# Side-chain replacements in a minibinder for a DUF3795 protein

The target is a DUF3795 domain-containing protein from Candidatus Thorarchaeota.

Target sequence: MTESTIAYCGLDCATCPAHLAWKNDDDKLRKKQAAEWGSPDYPITAEEINCVGCKVDAEPKFKFCAACGVKSCASERGVETCAHCDDYGCDTLEGWLQQAGDELRQKLEKMRAAL

Starting binder sequence: SEKEEALKRLEELRKKSRRILKAMEKGDYDMKEAEDLLVEAEKLFRIFKKLGLTKEAKDVMRDVREVRKIFFKNHMGDMHKKMVRSVLGLNSHN

All structures and binding outcomes here are computed predictions that only experiments could confirm.

## Helix 3 and the charged edge of helix 2

Suppose His80Phe and Val87Ala are both present in the binder's helix 3. Would it become a poorer binder?

No, it is predicted to be about as good as before. Phenylalanine, like histidine, lies against target Phe64, Trp96, Gln99 and Ala100. Alanine keeps valine's contacts with target Leu11 and Cys16, and the backbone hydrogen bond to Thr15 survives. The starting sequence remains the working design.

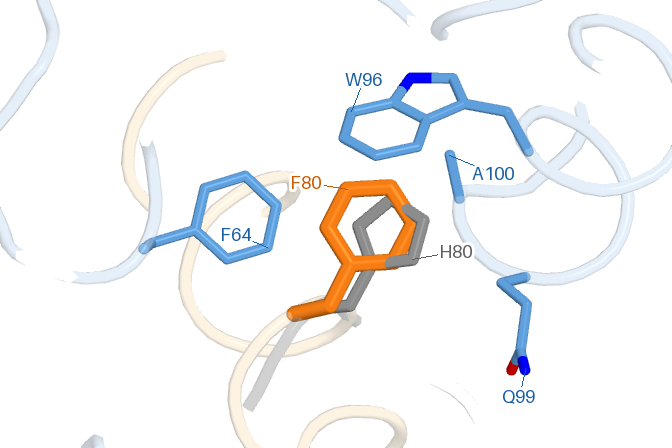
His80Phe beside target Phe64, Trp96, Gln99 and Ala100, with the old side chain gray, the new one orange and target residues blue. Throughout, dashed lines are the polar contacts of just the one model drawn; some don't hold up in repeat predictions, and the text doesn't count them.

After Arg46Asn in helix 2, how well does the binder bind?

Probably about as well as before. Arginine forms salt bridges with target Asp57 and Glu59, whereas the short, neutral asparagine only grazes Asp57. These bridges may contribute little overall, perhaps because water competes for the charges. Arg46 stays.

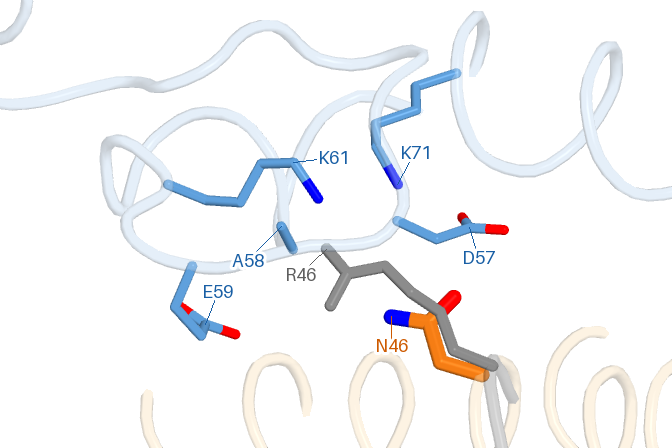
Arg46Asn with target Asp57, Glu59, Lys61 and Lys71.

Does Asn94Glu leave the binder better or worse than the working design?

Neither; predicted binding looks about equal. This residue ends the binder's C-terminal loop and has no lasting target contact in either form, so the added charge has no evident partner. It is not kept.

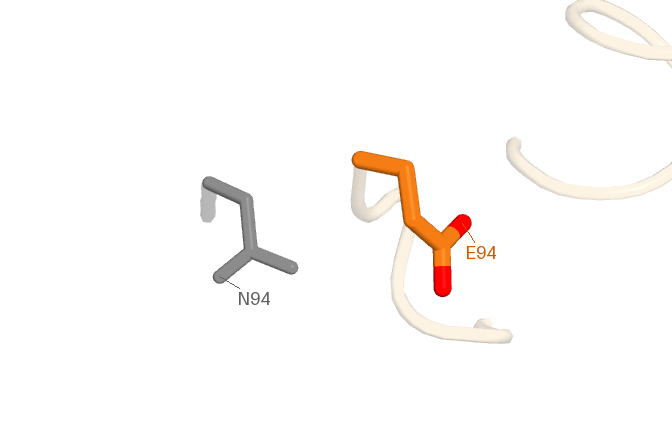
Asn94Glu, with the old binder laid onto the new pose and no target residue near enough to draw.

Assuming the Arg68Lys variant is built, would it beat the working design?

Probably not; they would be even. Both long, positive side chains reach from helix 3 to target Ala67, a contact that apparently does not need arginine's guanidinium group. The binder retains Arg68.

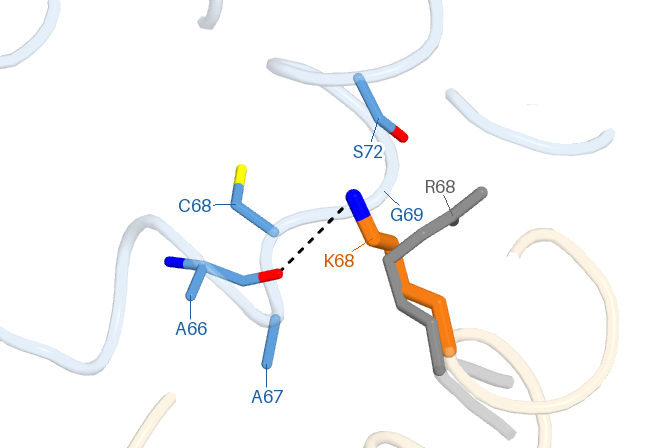
Arg68Lys near target Ala66, Ala67, Gly69 and Ser72.

## Nonpolar contacts and their neighbors on both helices

Is the variant with Met61Phe, Phe72His and Leu88Ile better, worse or the same at binding?

The same, by prediction. Along helix 3, Phe61 keeps the contact with target Ser72 and adds Glu76, while Ile88 meets target Leu11, Glu103 and Leu104 as leucine does. His72 gives up phenylalanine's contacts with target Phe64 and Trp96 and merely brushes Gln99, though binder Val84 now reaches that tryptophan. Gains may offset losses, and none of these replacements is carried forward.

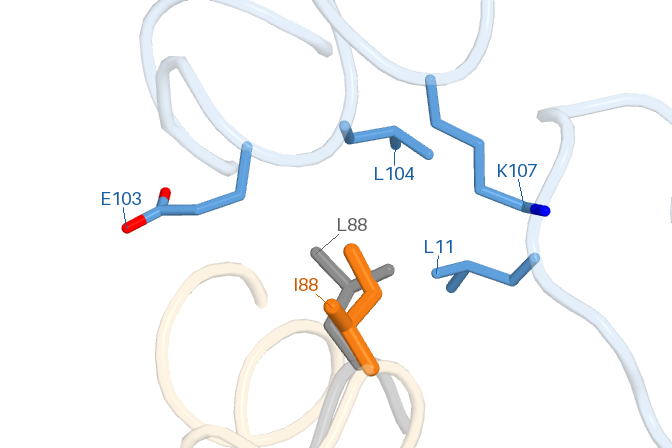
Leu88Ile among target Leu11, Glu103, Leu104 and Lys107.

Suppose His80Phe is present alone. Would binding suffer?

No, it is expected to hold about level. Either ring touches target Phe64, Trp96, Gln99 and Ala100, and binder Phe72 picks up target Ala67 and Gln99. A more hydrophobic ring at position 80 seems to offer no advantage, so the working design stands.

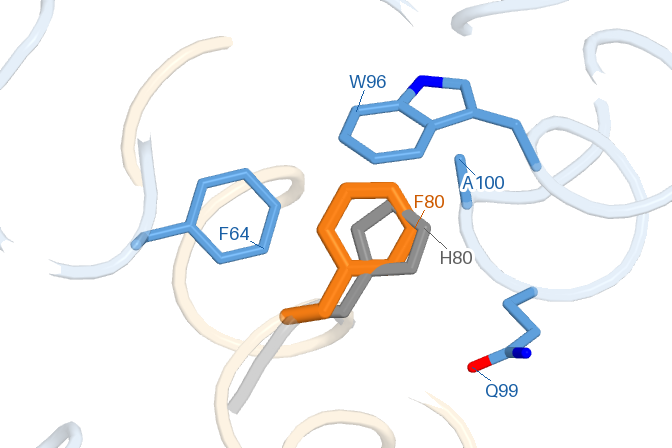
His80Phe against target Phe64, Trp96, Gln99 and Ala100.

After Lys43Arg in helix 2, how well does the binder hold the target?

Probably about as well as before. Lysine scarcely reaches target Glu59, while arginine forms a salt bridge with it. The new ion pair may do little more than repay the cost of displacing water, and this variant is set aside.

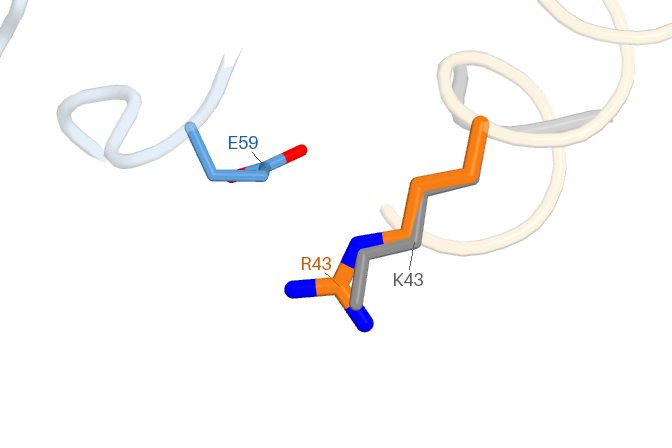
Lys43Arg beside target Glu59.

Does Leu38Asn leave the binder holding the target better or worse than the working design?

Neither; the two look about equal in the prediction. Asparagine rests on target Ala66 and Ala67 just as leucine does. These small side chains may offer too little nonpolar surface for leucine to have a clear advantage. Leu38 remains in the binder's helix 2.

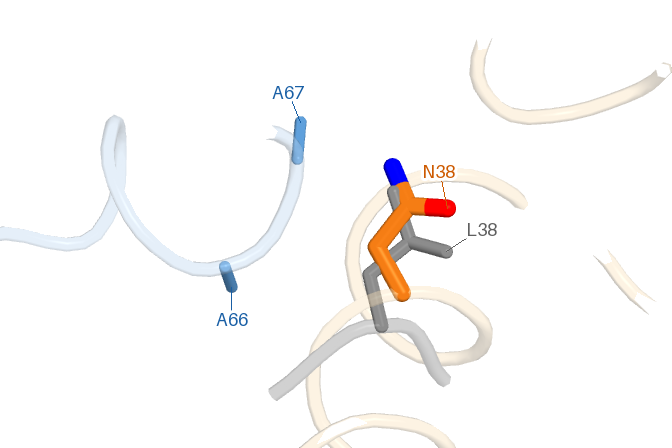
Leu38Asn next to target Ala66 and Ala67.

## The C-terminal stretch of helix 3 and the target's acidic patch

Assuming a variant with His80Gln and Val87Thr is built, would it beat the working design?

Most likely, yes. Gln80 loses histidine's contacts with target Gln99 and Ala100, but stays against Phe64 and Trp96 and adds a hydrogen bond to the Trp96 backbone. Thr87, similar in shape to valine, preserves the contacts with target Leu11 and Cys16 and the backbone bond to Thr15. Binder Phe72 also gains target Ala67, and binder Val84 gains target Trp96.

The flexible amide's new hydrogen bond is a plausible cause, although neither replacement is tested alone. Both enter the working design.

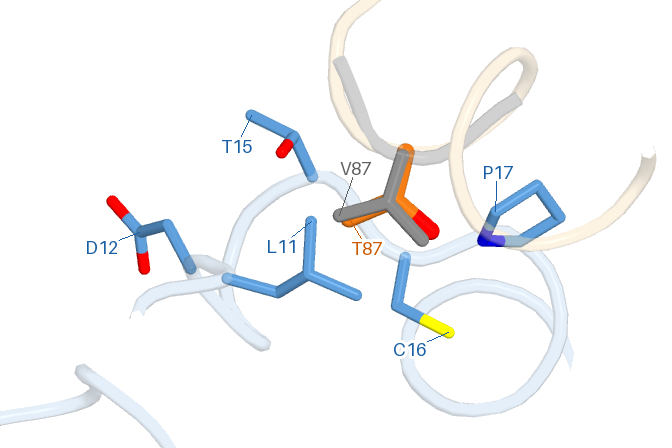
Val87Thr with target Leu11, Thr15, Cys16 and Pro17.

Is the Thr87His variant better, worse or the same as this working design?

Worse, by prediction. Histidine retains the contacts with target Leu11 and Cys16 and the backbone bond to Thr15. Nearby, binder Lys81 gains target Gln99, but binder Val84 and Leu88 lose target Trp96 and Leu104, respectively. The larger ring may nudge the helix off this hydrophobic surface. Thr87 stays.

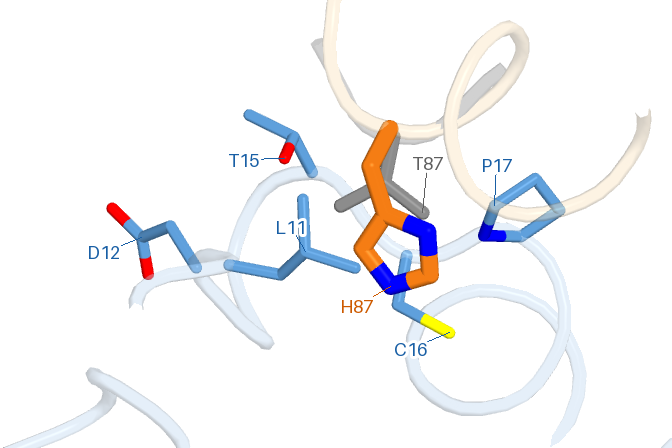
Thr87His with target Leu11, Asp12, Thr15 and Cys16.

Suppose Arg46Gln is present. Would this be a poorer binder?

No, it is expected to be about as good as before. Glutamine gives up the salt bridges to target Asp57 and Glu59 and only skims Asp57 and Lys61. As with asparagine, a neutral amide seems acceptable here, but without a gain Arg46 is retained.

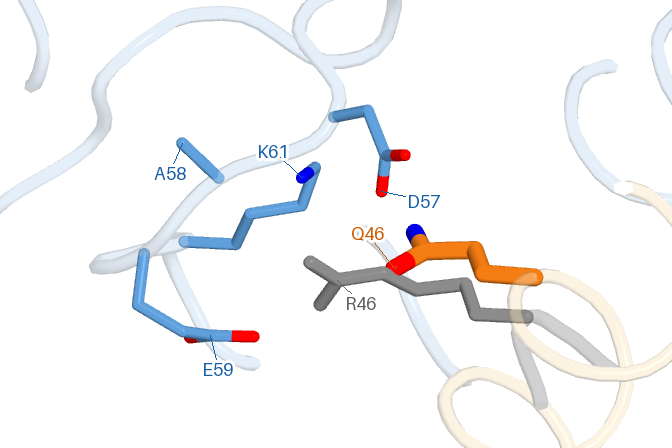
Arg46Gln facing target Asp57, Ala58, Glu59 and Lys61.

After Arg46Lys, Met79Lys and Val84Thr together, how well does the binder bind?

Probably far less well than before. Lys46 loses arginine's salt bridges and sits near the like charge of target Lys71. Met79 nestles among target Trp37, Ile44, Phe62 and Phe64; lysine keeps only Phe64 of these, instead touching Tyr42, hydrogen bonding to Ser39 and pairing with Asp41. Thr84 holds target Ala100 and Leu104 but loses Leu11 and Trp96.

Since position 46 tolerates losing its bridges in other variants, polarity at the hydrophobic positions 79 and 84 is the likelier cause, though their shares cannot be separated. All three replacements are dropped.

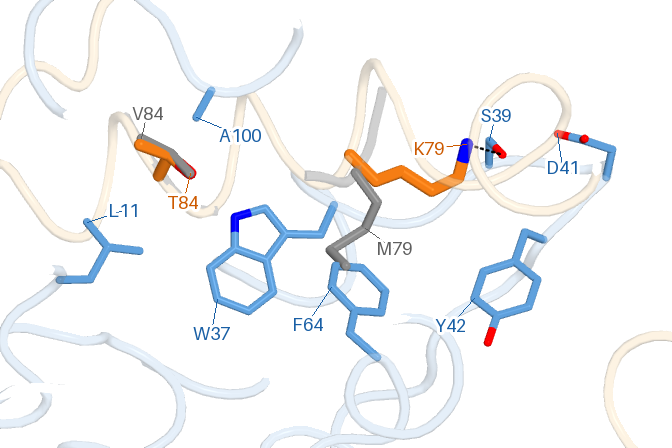
Met79Lys and Val84Thr with target Leu11, Trp37, Ser39, Asp41, Tyr42, Phe64 and Ala100.

Does Met79Leu leave the binder better or worse than the working design?

Better, according to the prediction. Leucine keeps target Trp37, Ile44, Phe62 and Phe64 and adds Tyr42. Binder Phe72 gains target Cys68 and binder Met83 gains target Phe62, although the salt bridge from binder Glu35 to target Lys63 and the contact from binder Phe71 to target Tyr42 disappear. Branched and less flexible than methionine, leucine may fill this aromatic pocket with less loss of freedom. It joins the working design.

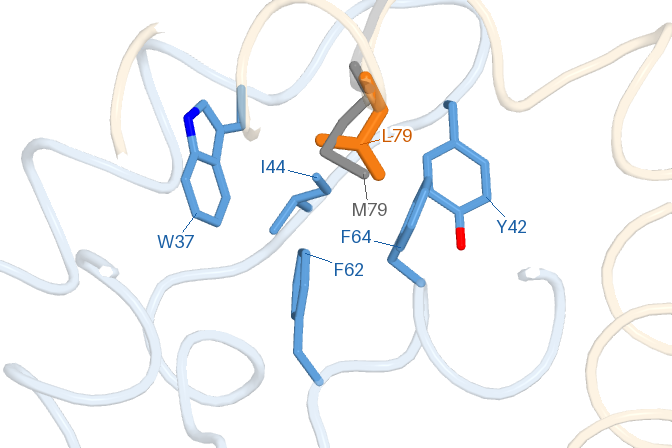
Met79Leu among target Trp37, Tyr42, Ile44, Phe62 and Phe64.

Assuming the Lys81Asn variant is built, would it outdo the working design?

Probably not; they would be even. Lysine makes only glancing contact with target Gln99, while asparagine hydrogen bonds to that residue's backbone. This bond may simply replace one made with water. The binder keeps Lys81.

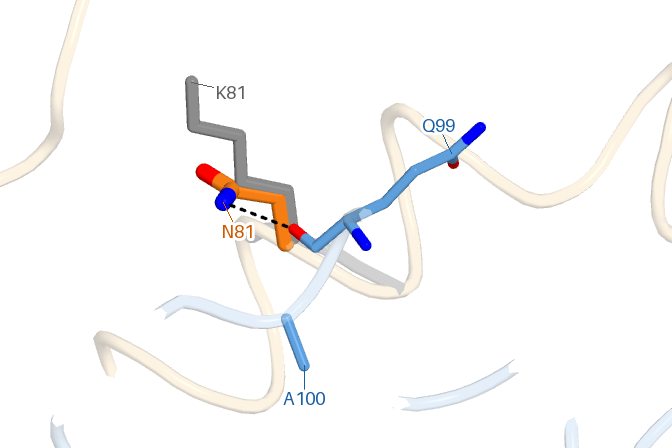
Lys81Asn beside target Gln99 and Ala100.

## Around the target's Phe64 to Lys71 segment

Is the variant with Arg68Leu and Leu79Phe better, worse or the same at binding?

Far worse, by prediction. Arg68 in the working design hydrogen bonds to the backbone of target Ala66 and lies along Ala67 and Ser72; leucine meets only Gly69. Phe79 has the same pocket neighbors as Leu79. Despite some gains along helix 2, binder Phe72 and Met76 both lose target Ala67, and Phe72 also loses target Cys68.

The bulky ring may prop helix 3 away from the target, the missing hydrogen bond may matter, or both. Neither replacement is kept.

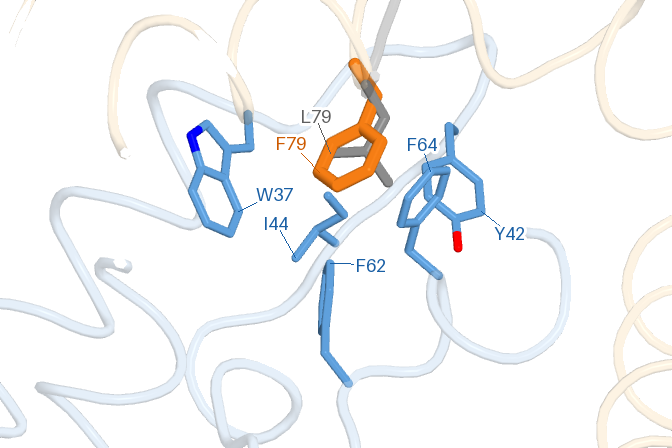
Leu79Phe among target Trp37, Tyr42, Ile44, Phe62 and Phe64.

Suppose Val39Ile, Glu42Asp and Lys43Arg are all present in helix 2. Would the binder become poorer?

No, it is predicted to become better. The larger isoleucine settles against target Ala66, which valine hardly reaches. Asp42 keeps glutamate's contact with target Ala66 and its salt bridge to Lys71 using a shorter side chain. Arg43 pairs with target Glu59, where lysine has no steady partner.

Lys43Arg alone makes no clear difference in the starting design, so the gain may depend on closer packing, the shorter acid or the combination. All three are carried forward.

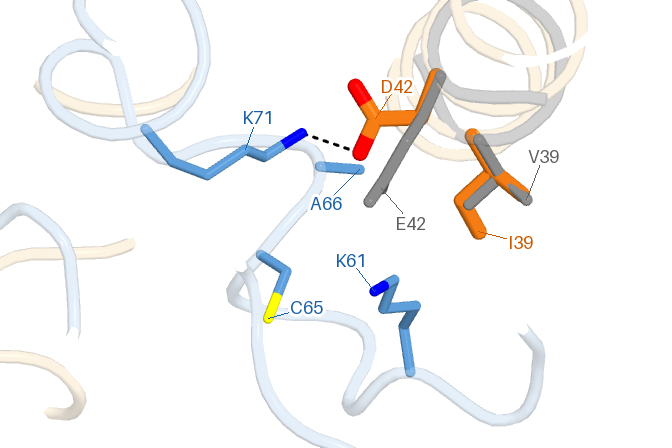
Glu42Asp and Val39Ile with target Lys61, Cys65, Ala66 and Lys71.

After Phe72Tyr and Gln80Phe, how well does the binder bind?

Probably less well than before. Tyr72 keeps target Phe64 and Trp96 and hydrogen bonds to Gln99, but leaves Ala67 and Cys68. Phe80 adds contacts with target Gln99 and Ala100 yet cannot make glutamine's bond to the Trp96 backbone. Binder Val84 loses target Trp96, and binder Leu88 loses target Glu103 and Leu104. This fits a role for Gln80 in seating the helix, though tyrosine may share the blame. Both replacements are discarded.

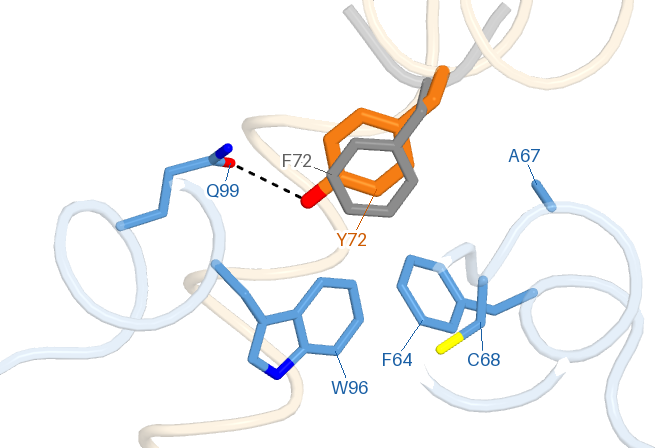
Phe72Tyr with target Phe64, Ala67, Cys68, Trp96 and Gln99.

Does Met76Tyr in helix 3 leave the binder better or worse than the working design?

Much worse, in the prediction. Tyrosine keeps methionine's contacts with target Tyr42, Phe64 and Ala67, and even adds hydrogen bonds to Tyr42 and the Lys63 backbone. The contacts do not explain the loss; possibly a rigid ring fits poorly where methionine can bend. Met76 stays.

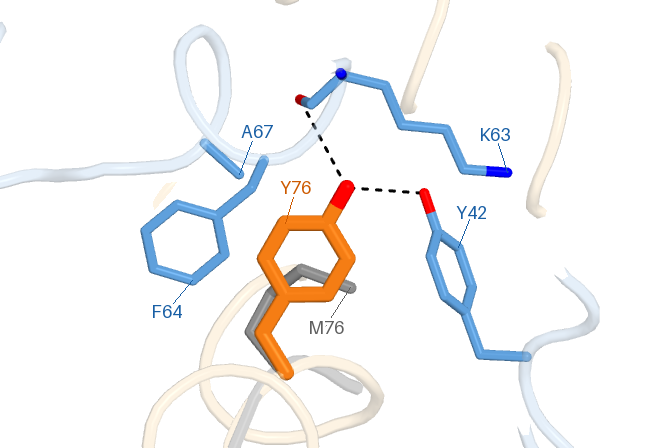
Met76Tyr with target Tyr42, Lys63, Phe64 and Ala67.

## The whole interface

The best design carries Val39Ile, Glu42Asp, Lys43Arg, Met79Leu, His80Gln and Val87Thr, and is predicted to bind far better than the starting binder, with a confidently modelled interface.

Final binder sequence: SEKEEALKRLEELRKKSRRILKAMEKGDYDMKEAEDLLIEADRLFRIFKKLGLTKEAKDVMRDVREVRKIFFKNHMGDLQKKMVRSTLGLNSHN

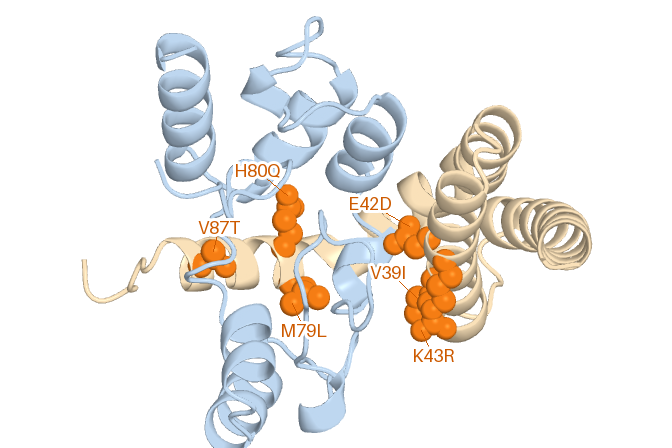
The final complex, with the target pale blue, the binder pale orange and side chains that differ from the start as orange spheres.

The predictions favor a helix 3 that lays medium-sized nonpolar side chains against the target's aromatic residues. The clearest case is binder Leu79, in the pocket of target Trp37, Tyr42, Ile44, Phe62 and Phe64. Binder Met76, Met83 and Val84, with the ring of Phe72, extend this face toward target Ala67, Trp96 and Leu11. Glutamine at binder position 80, bonded to the target's Trp96 backbone, is favored together with a compact threonine at 87. Binder Arg68 supplies another bond to the target backbone, although lysine does as well in the starting design.

On helix 2, the predictions favor Ile39, Asp42 and Arg43 as a set, facing target Ala66, Lys71 and Glu59. Binder positions 38, 46, 81 and 94 tolerate the single replacements tried.

The predictions disfavor large rings at binder positions 76 and 87. With less certainty, because the replacements come in groups, they also disfavor charge or extra bulk at 79, polarity at 84, leucine at 68, and tyrosine at 72 paired with phenylalanine at 80. An added hydrogen bond or salt bridge does not by itself promise better predicted binding; the favored variants all preserve and extend the nonpolar fit.